Designing a binder against a GH3.10-like plant enzyme

H160 is the residue to notice first on this target: an imidazole ring, aromatic and able to hydrogen-bond, in a helical stretch that also holds M161, L163, T164, I165, N167 and V168. Around it the site is mixed. K136, H140 and N144 lie on another helical stretch, E130 in a loop, and L4 to Y7, I171 and R173 in strands. The target is indole-3-acetic acid-amido synthetase GH3.10-like, from Mesangiospermae, and the sequence shown may be one domain of it. The binder is a 68-residue minibinder. All the structures are computed models, and computation, not experiment, decides whether an edit is said to help, hurt or leave binding alone.

Target: MAGLYRYRLGDVVEVAGFHNGTPKLNFICRRKLILTVNIDKNTEKDLQLVVERGSQLLSKYRAELVDFTSCADVVHQPGHYIIYWEIKGDVEERVLGECCREMDASFVDHGYVVSRRTNSIGPLELCIVERGTFKKILDHFIGNGAALSQFKTPRCTSNHMLLTILNVCTIKRFRSTAYS

Starting binder: DFYLLIDPKPDGSLIIILGPYDDGETIEQVVDFARDNLEILKRRNKKITEEIIEEILEIVEEFLEKNQ

A model of the two together, with the target as the first chain:
């Protein structure tokens, strides 16, 4: 077991490409209004409806969605959507897998449906983050000067520091079985 | 100025992506941010040791210095 850490260390550091000096403004208050990988276009409203449908399954198990956000992974091929959930309550992994499948199947955007059917977009990924993660995000951005009254968790984001907090705090991951 | 993405994968690999970013963080800020998040991972994963964290941070810092 211990030897695998040393074996994998060299595999885990990957150097990102450089942007050609094009500026990006990635404050947490800045919202990415459209979730997209290729020809798909899913707005904040589209995402909210999908998440509402998926999270309805939680109520049967005395659990609730505390907060969520999302991103598109376009670095790996095929690209795919990632939804991050913080939940309150204990929920079996089988149920969370069903939430993931239900959300993936609930996107109605034609570009998304076609792309999923052709495997141009990979299965939706649901990441469950530990309790307190969205508070940690708030605290990070307040410490960087964002006003508390102006902070609103974006429904989708490309902010890499925000995504790092989400990824580091992820305790469970699910890939959708929809379109299989 | 730089950004950092840390993404622990289910197969046990740890993906780290670095790149230049305007209005972003200094090398020191990125390294400090990386350390803080790697320490969180260490608390939940005993395979991640202090020695591994220091090796990762050395690689990160060297990369950032070469690319400033």
């Amino acid at each position: 077991m211990a030897g695998l850490y040393r074996y994998r260390l060299g595999d885990v550091v990957e150097v990102a490409g450089f942007h050609n000096g094009t500026p990006k403004l990635n404050f947490i208050c800045r919202r990415k209004l459209i979730l997209t990988v290729n020809i798909d276009k899913n707005t904040e409203k589209d995402l909210q409806l999908v998440v509402e449908r998926g999270s309805q399954l939680l109520s049967k198990y005395r659990a609730e969605l505390v907060d969520f956000t999302s991103c598109a992974d376009v670095v790996h091929q095929p690209g795919h959507y990632i939804i991050y959930w913080e939940i309150k309550g204990d929920v079996e992994e089988r149920v969370l897998g069903e939430c993931c499948r239900e959300m993936d199947a609930s996107f109605v955007d034609h570009g998304y449906v076609v792309s999923r059917r052709t495997n141009s977009i990979g299965p939706l990924e649901l990441c469950i983050v530990e309790r307190g993660t969205f508070k940690k995000i708030l605290d990070h951005f307040i410490g960087n000067g964002a006003a508390l009254s102006q902070f609103k968790t974006p429904r989708c984001t490309s902010n890499h520091m925000l995504l790092t907090i989400l990824n580091v705090c992820t305790i469970k991951r699910f890939r959708s079985t929809a379109y299989s | 100025d730089f950004y950092l993405l840390i993404d622990p994968k289910p197969d046990g690999s740890l993906i780290i992506i670095l790149g230049p970013y305007d209005d972003g963080e200094t090398i020191e800020q990125v390294v400090d941010f990386a350390r803080d998040n790697l320490e969180i991972l260490k608390r939940r994963n005993k395979k991640i040791t202090e020695e591994i964290i220091e090796e990762i941070l050395e690689i990160v810092e060297e990369f950032l210095e070469k690319n400033q």

The model cannot place the starting binder on the target with confidence, so its residues have no contacts to describe yet.

1. The first mutant is Y3H/L5T, both on the binder's first strand. Y3 is a large aromatic and L5 a greasy aliphatic; what they touch is undefined. Y3H/L5T is a predicted loss for binding. The mutant has no trustworthy placement either. Both edits shrink the side chain and make the strand more polar, which may cost it greasy surface, but no contact confirms this. The starting design stays the running best.

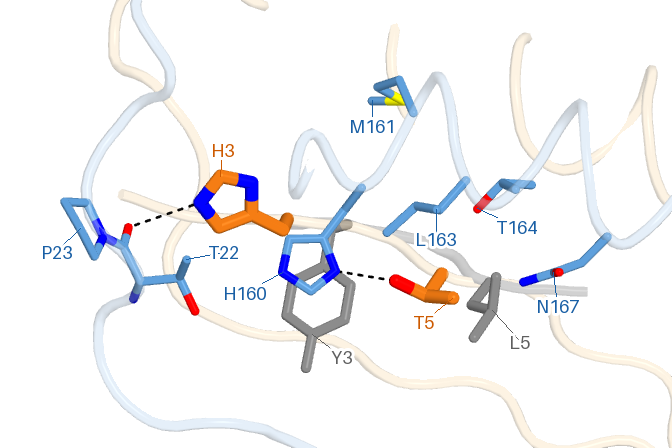
Close-up of Y3H and L5T, with the old side chains in gray, the new ones in orange and target residues including H160, M161, L163 and T164 in blue. The close-ups each come from a single predicted structure, whose polar contacts are dashed; the description keeps to bonds found in a majority of the models.

2. Next comes Y21D/F63Q. Y21 is on the second strand and F63 on the second helix, again with no defined partners. If Y21D/F63Q is tested, it should come out behind the running best, by this prediction. Still no reliable placement emerges. Two aromatic rings give way to an acid and an amide, but whether either ring meets the target is unknown, so the cause stays open. The running best is unchanged.

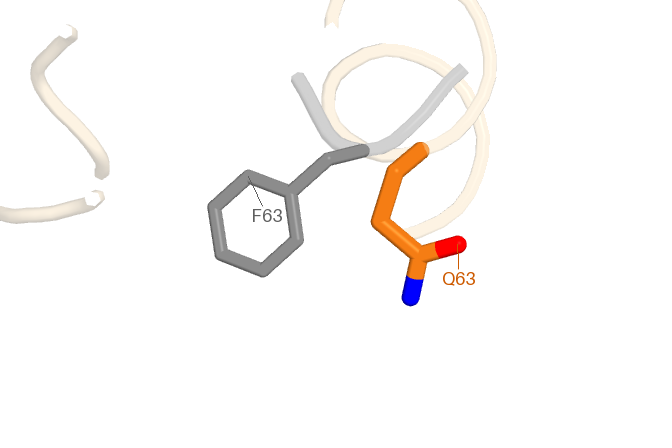
Close-up of F63Q, with the old binder laid onto the new pose and no target residue close enough to be drawn.

3. D11N/S13A/R44E touches a loop, the second strand and the first helix. D11N removes a negative charge, S13A a hydroxyl, and R44E reverses a charge. If D11N/S13A/R44E goes ahead, the running best is predicted to remain the better binder of the target. The mutant cannot be placed confidently, so there are no contacts to account for the drop, and the three edits cannot be separated. None is kept.

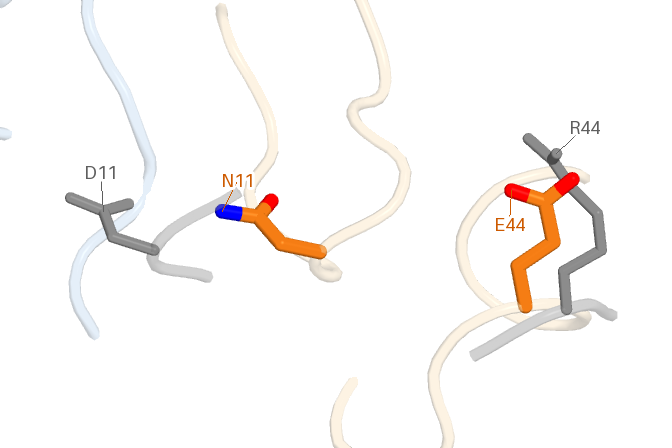
Close-up of R44E and D11N, with the old binder laid onto the new pose and no target residue close enough to be drawn.

4. Y21D/D23E pairs a strand edit with one in the loop that follows. Y21D swaps an aromatic for an acid; D23E keeps the charge and lengthens the side chain. In the Y21D/D23E variant, recognition of the target is predicted to be improved over the running best. The binder now has a defined pose, yet neither D21 nor E23 holds a lasting contact, so the interface does not explain the gain. Y21D also appears in mutant 2, which falls behind, so its partner edit or the combination probably matters. Both edits carry forward.

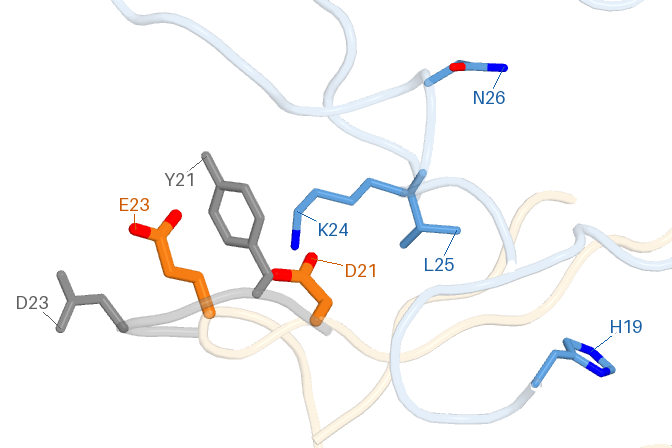
Close-up of Y21D and D23E, with the target's H19, K24, L25 and N26 drawn.

5. S13E/L41F is the next mutant. In the new running best, S13 has no lasting target contact, while L41, on the first helix, sits against the target's V168. All told, the S13E/L41F variant is predicted to bind the target far more weakly. The defined pose is lost. Phenylalanine is bulkier than leucine and may not fit beside V168, though S13E could equally be to blame. The running best stands.

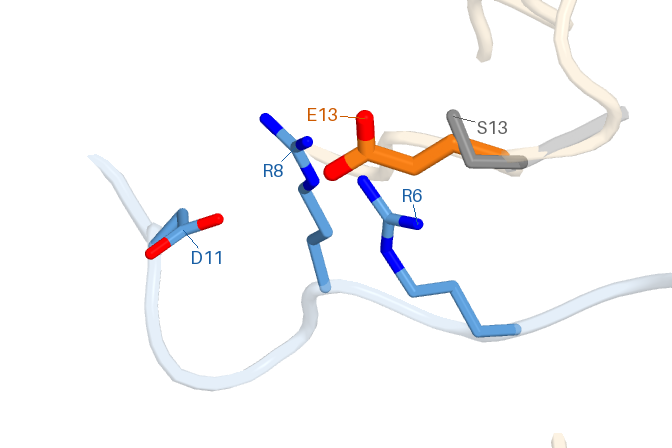
Close-up of S13E, with the variant laid onto the earlier design's pose and the target's R6, R8 and D11 drawn.

6. I40K/R44A alters two more positions on the first helix. I40 rests against the target's K136 and V168; R44 forms a salt bridge with E130, and its side chain hydrogen-bonds to the backbone of V168. Our model estimates that I40K/R44A greatly diminishes binding. No dependable pose survives. The likely reason is charge: lysine would sit near K136, which is also positive, and alanine cannot pair with E130. Which edit costs more is unresolved, and neither is kept.

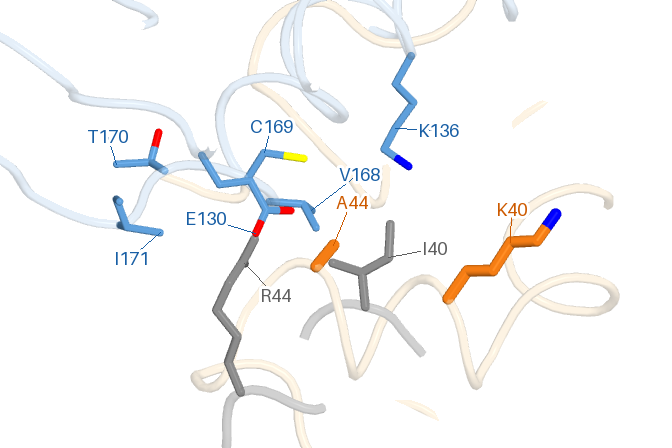
Close-up of R44A and I40K, with the variant laid onto the earlier design's pose and target residues including E130, K136 and V168 drawn.

7. Y3I/L5M/F33M/N45Y makes four edits. Y3 lies against the target's H160, L5 against H160 and L163, and F33, on the first helix, against H140, M161, T164 and I165. N45, in a loop, has no lasting contact. Y3I/L5M/F33M/N45Y is a large predicted loss for binding. The pose dissolves. Y3I removes an aromatic ring from beside H160, one plausible cost, but four edits together hide the main culprit. The running best is kept.

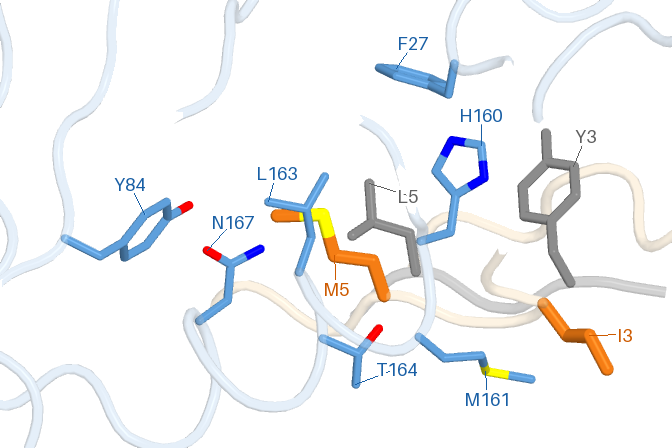
Close-up of Y3I and L5M, with the variant laid onto the earlier design's pose and target residues including H160, M161, L163 and T164 drawn.

8. L5R/Q29S/F33L revisits two of those positions. L5 still meets H160 and L163, and F33 still meets H140, M161, T164 and I165; Q29, on the first helix, has no steady partner. If L5R/Q29S/F33L is tested, it should come out far behind the running best, according to the model. With no confident placement, the contacts do not show why. The set mixes a new charge, a smaller polar group and a smaller greasy one, and the loss belongs to the set. Nothing carries forward.

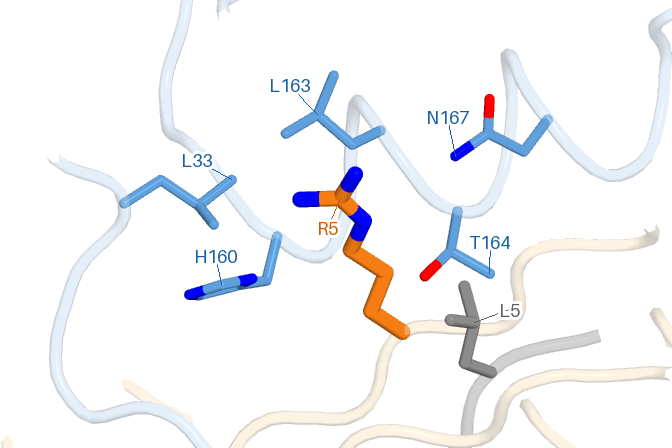
Close-up of L5R, with the target's L33, H160, L163, T164 and N167 drawn.

9. L14M/P20D changes the second strand twice. L14 has no lasting target contact, whereas P20 lies against the target's F18. If L14M/P20D goes ahead, the running best is predicted to be much the better binder of the target. The mutant has no well-defined pose. P20D puts a charge where a greasy ring met an aromatic one, but the lost placement leaves no way to tell whether that is the reason. The running best holds.

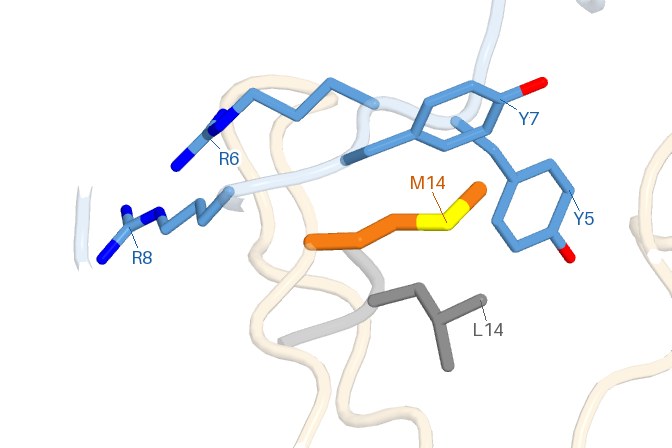
Close-up of L14M, with the variant laid onto the earlier design's pose and the target's Y5, R6, Y7 and R8 drawn.

10. Y3F/E25Q/I56F follows. Y3 sits against H160. E25, in a loop, hydrogen-bonds to N144 and lies against M161, and I56, on the second helix, touches nothing steadily. In the Y3F/E25Q/I56F variant, recognition of the target is predicted to be poorer than in the running best. The pose survives but shifts. F3 keeps H160, Q25 keeps M161 but loses N144, F56 reaches the target's V12, and the R44 side chain gains a hydrogen bond to the backbone of T170. The missing bond to N144 may be the cost, though the edits are not isolated. None is adopted.

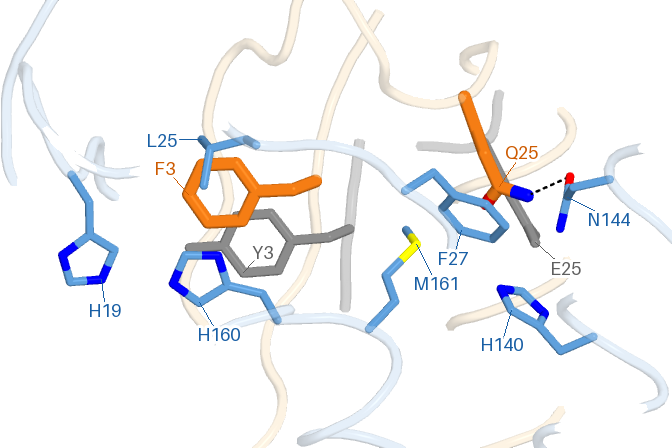
Close-up of Y3F and E25Q, with target residues including H140, N144, H160 and M161 drawn.

11. F2N/L4V/F33V/Q68N spans both ends of the binder. F2 meets the target's F18; L4 lies against M161, and its backbone hydrogen-bonds to T164; F33 covers H140, M161, T164 and I165; Q68 has no steady contact. All told, the F2N/L4V/F33V/Q68N variant is predicted to bind the target far more weakly. No firm pose remains. Three of the edits trim or remove greasy surface that meets the target, which probably weakens the hold, but their shares are unknown. The running best is unchanged.

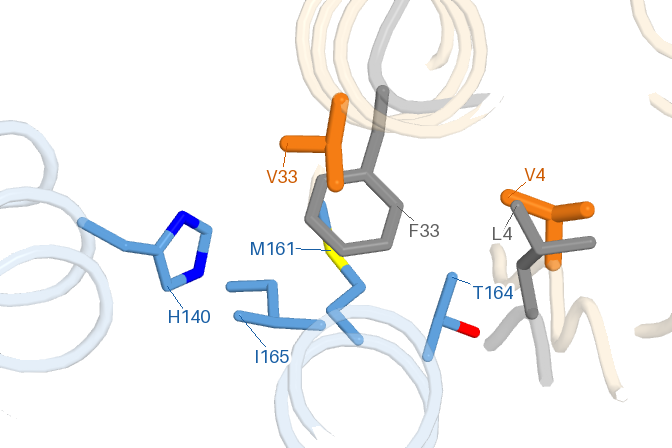
Close-up of F33V and L4V, with the target's H140, M161, T164 and I165 drawn.

12. L5R/P20K/N37M brings arginine back to position 5. L5 lies against H160 and L163, P20 against F18, and N37, on the first helix, against T164 and V168. Our model estimates that L5R/P20K/N37M greatly boosts binding. R5 keeps both neighbors and adds a hydrogen bond to H160, K20 lets go of F18, and M37 now covers I165 as well. In the shifted pose, Y3 reaches M161, D7 hydrogen-bonds to N167 and E25 to H140, while D7's salt bridge with R173 and the backbone bonds from L4 to T164 and I6 to N167 are lost. Methionine's longer greasy side chain may help at 37, but no edit is isolated. All three carry forward.

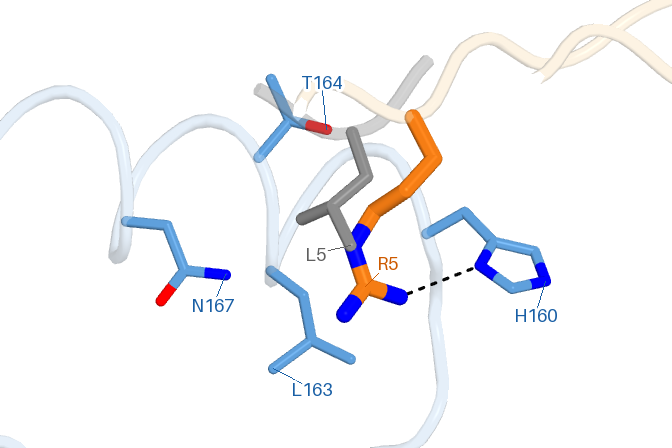
Close-up of L5R, with the target's H160, L163, T164 and N167 drawn.

13. I17A/Q29S/F33L/E55K builds on that design. I17, on the second strand, only grazes the target's A16 and G17. Q29 and E55 have no lasting contacts, and F33 still covers H140, M161, T164 and I165. I17A/Q29S/F33L/E55K is a predicted gain for binding. S29 hydrogen-bonds to N144, L33 gives up only T164, A17 grazes D11 and K55 stays free. The pose shifts: L4 regains M161 and its backbone bond to T164, and E25 settles against H140, while Y3 loses M161 and M37 loses T164. The new polar contact at S29 may contribute. Q29S and F33L also sit in mutant 8, which fares badly, so their value seems to depend on the rest of the design. All four are kept.

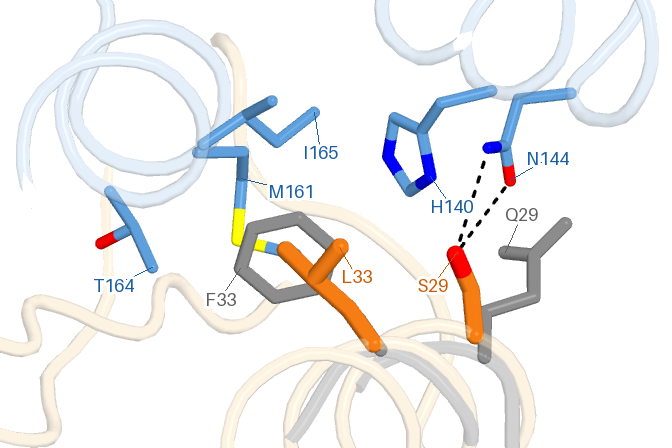
Close-up of F33L and Q29S, with the old binder laid onto the new pose and target residues including H140, N144, M161 and I165 drawn.

14. I6S/L18K/R44P comes next. I6, on the first strand, lies against T164 and V168, and its backbone hydrogen-bonds to T164. L18 has no steady contact. R44 pairs with E130, and its side chain hydrogen-bonds to the backbone of V168. If I6S/L18K/R44P is tested, it should come out far behind the running best, on this prediction. The confident pose disappears. Serine offers little greasy surface to V168 and proline no charge to E130, so either could be responsible. The running best stays.

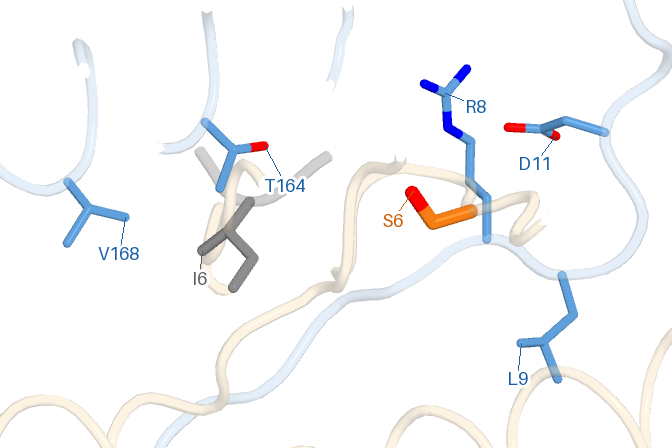
Close-up of I6S, with the variant laid onto the earlier design's pose and target residues including T164 and V168 drawn.

15. I16V/G19Y/K20I stays on the second strand. I16 makes only a light contact with the target's R6, and G19 and K20 have no lasting partners. If I16V/G19Y/K20I goes ahead, the running best is predicted to be by far the better binder of the target. The placement is lost. With so little contact here beforehand, the interface does not explain so large a drop. The edits are dropped.

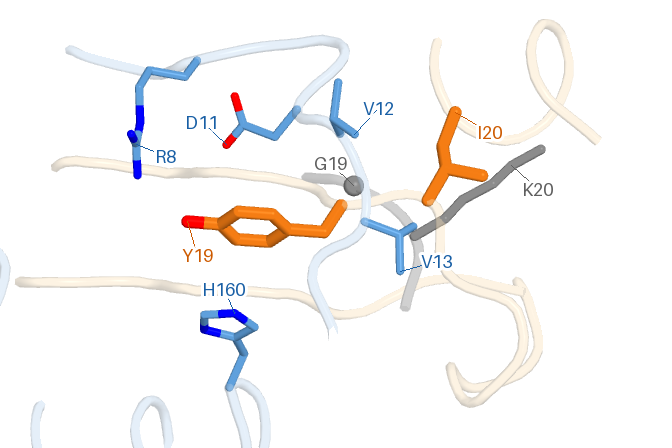
Close-up of K20I and G19Y, with the variant laid onto the earlier design's pose and the target's R8, D11, V12, V13 and H160 drawn.

16. Y3H/E25D tests two residues at the heart of the interface. Y3 lies against H160; E25 hydrogen-bonds to H140 and N144 and rests against H140 and M161. In the Y3H/E25D variant, recognition of the target is predicted to be far poorer than in the running best. H3 still meets H160, but D25 keeps only the bond to N144, and L4 loses M161 as the pose shifts. Aspartate is shorter than glutamate, which probably explains the lost contacts at 25, while Y3H may add its own cost. Neither edit is kept.

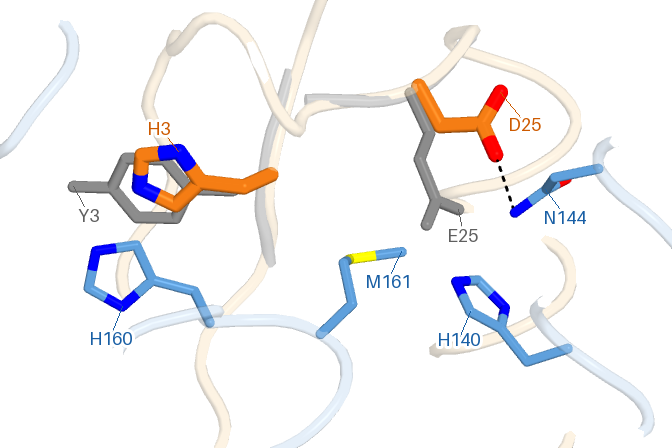
Close-up of E25D and Y3H, with the old binder laid onto the new pose and the target's H140, N144, H160 and M161 drawn.

17. R5F/I16F/I56A changes both strands and the second helix. R5 hydrogen-bonds to H160 and lies against H160 and L163, I16 grazes R6, and I56 has no steady contact. All told, the R5F/I16F/I56A variant is predicted to bind the target more strongly. F5 gives up the hydrogen bond but keeps H160 and L163, F16 grazes the target's Y5 and A56 stays free. L4 gains T164, I6 regains its backbone bond to N167, and D7 trades its hydrogen bond with N167 for packing there; I40 loses K136 and R43 its salt bridge with E130. An aromatic ring plausibly suits H160 and L163, though the edits came together. All three are carried forward.

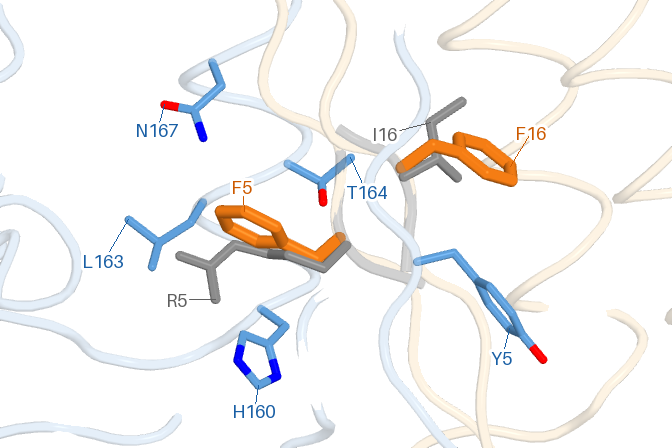
Close-up of R5F and I16F, with the old binder laid onto the new pose and the target's Y5, H160, L163, T164 and N167 drawn.

That last mutant is the best design overall, predicted to rank far ahead of the starting binder and placed with confidence.

Final binder: DFYLFIDPKPDGSLIFALGKDDEGETIESVVDLARDMLEILKRRNKKITEEIIEKALEIVEEFLEKNQ

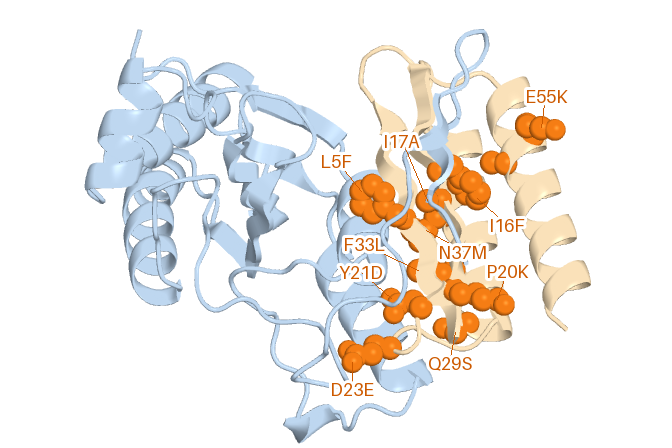
The whole final complex, with the target in pale blue, the binder in pale orange and the side chains that differ from the start shown as orange spheres.

What this target wants from a binder, as far as the predictions show, is a greasy first strand and first helix with a few well-placed polar groups. On the strand, the predictions favor tyrosine at 3 beside H160; histidine, phenylalanine and isoleucine appear there only in sets that fall behind. Position 5 favors a side chain that covers H160 and L163. Phenylalanine does so in the best design, and arginine in one successful set, though arginine also sits in a failed one. L4 and I6 supply greasy contact to M161, T164 and V168, and D7 pairs with R173.

On the helix, L33, M37, I40 and L41 cover H140, M161, I165 and V168 between them. Leucine at 33 works only in the later background, so its benefit is conditional. The polar needs are specific: glutamate at 25 for H140, serine at 29 for N144, and arginine at 44 for E130 and the backbone of V168. Glutamine or aspartate at 25, and glutamate, alanine or proline at 44, occur only in losing sets.

The predictions advise against lysine at 40 near K136, a polar residue at 6 and a bulkier ring at 41, each with the caution that other edits came along. K9 also sits close to R173, a like-charge pairing that no mutant tests. The second strand touches the target lightly, yet edits there accompany both gains and heavy losses, so it should not be treated as free to change.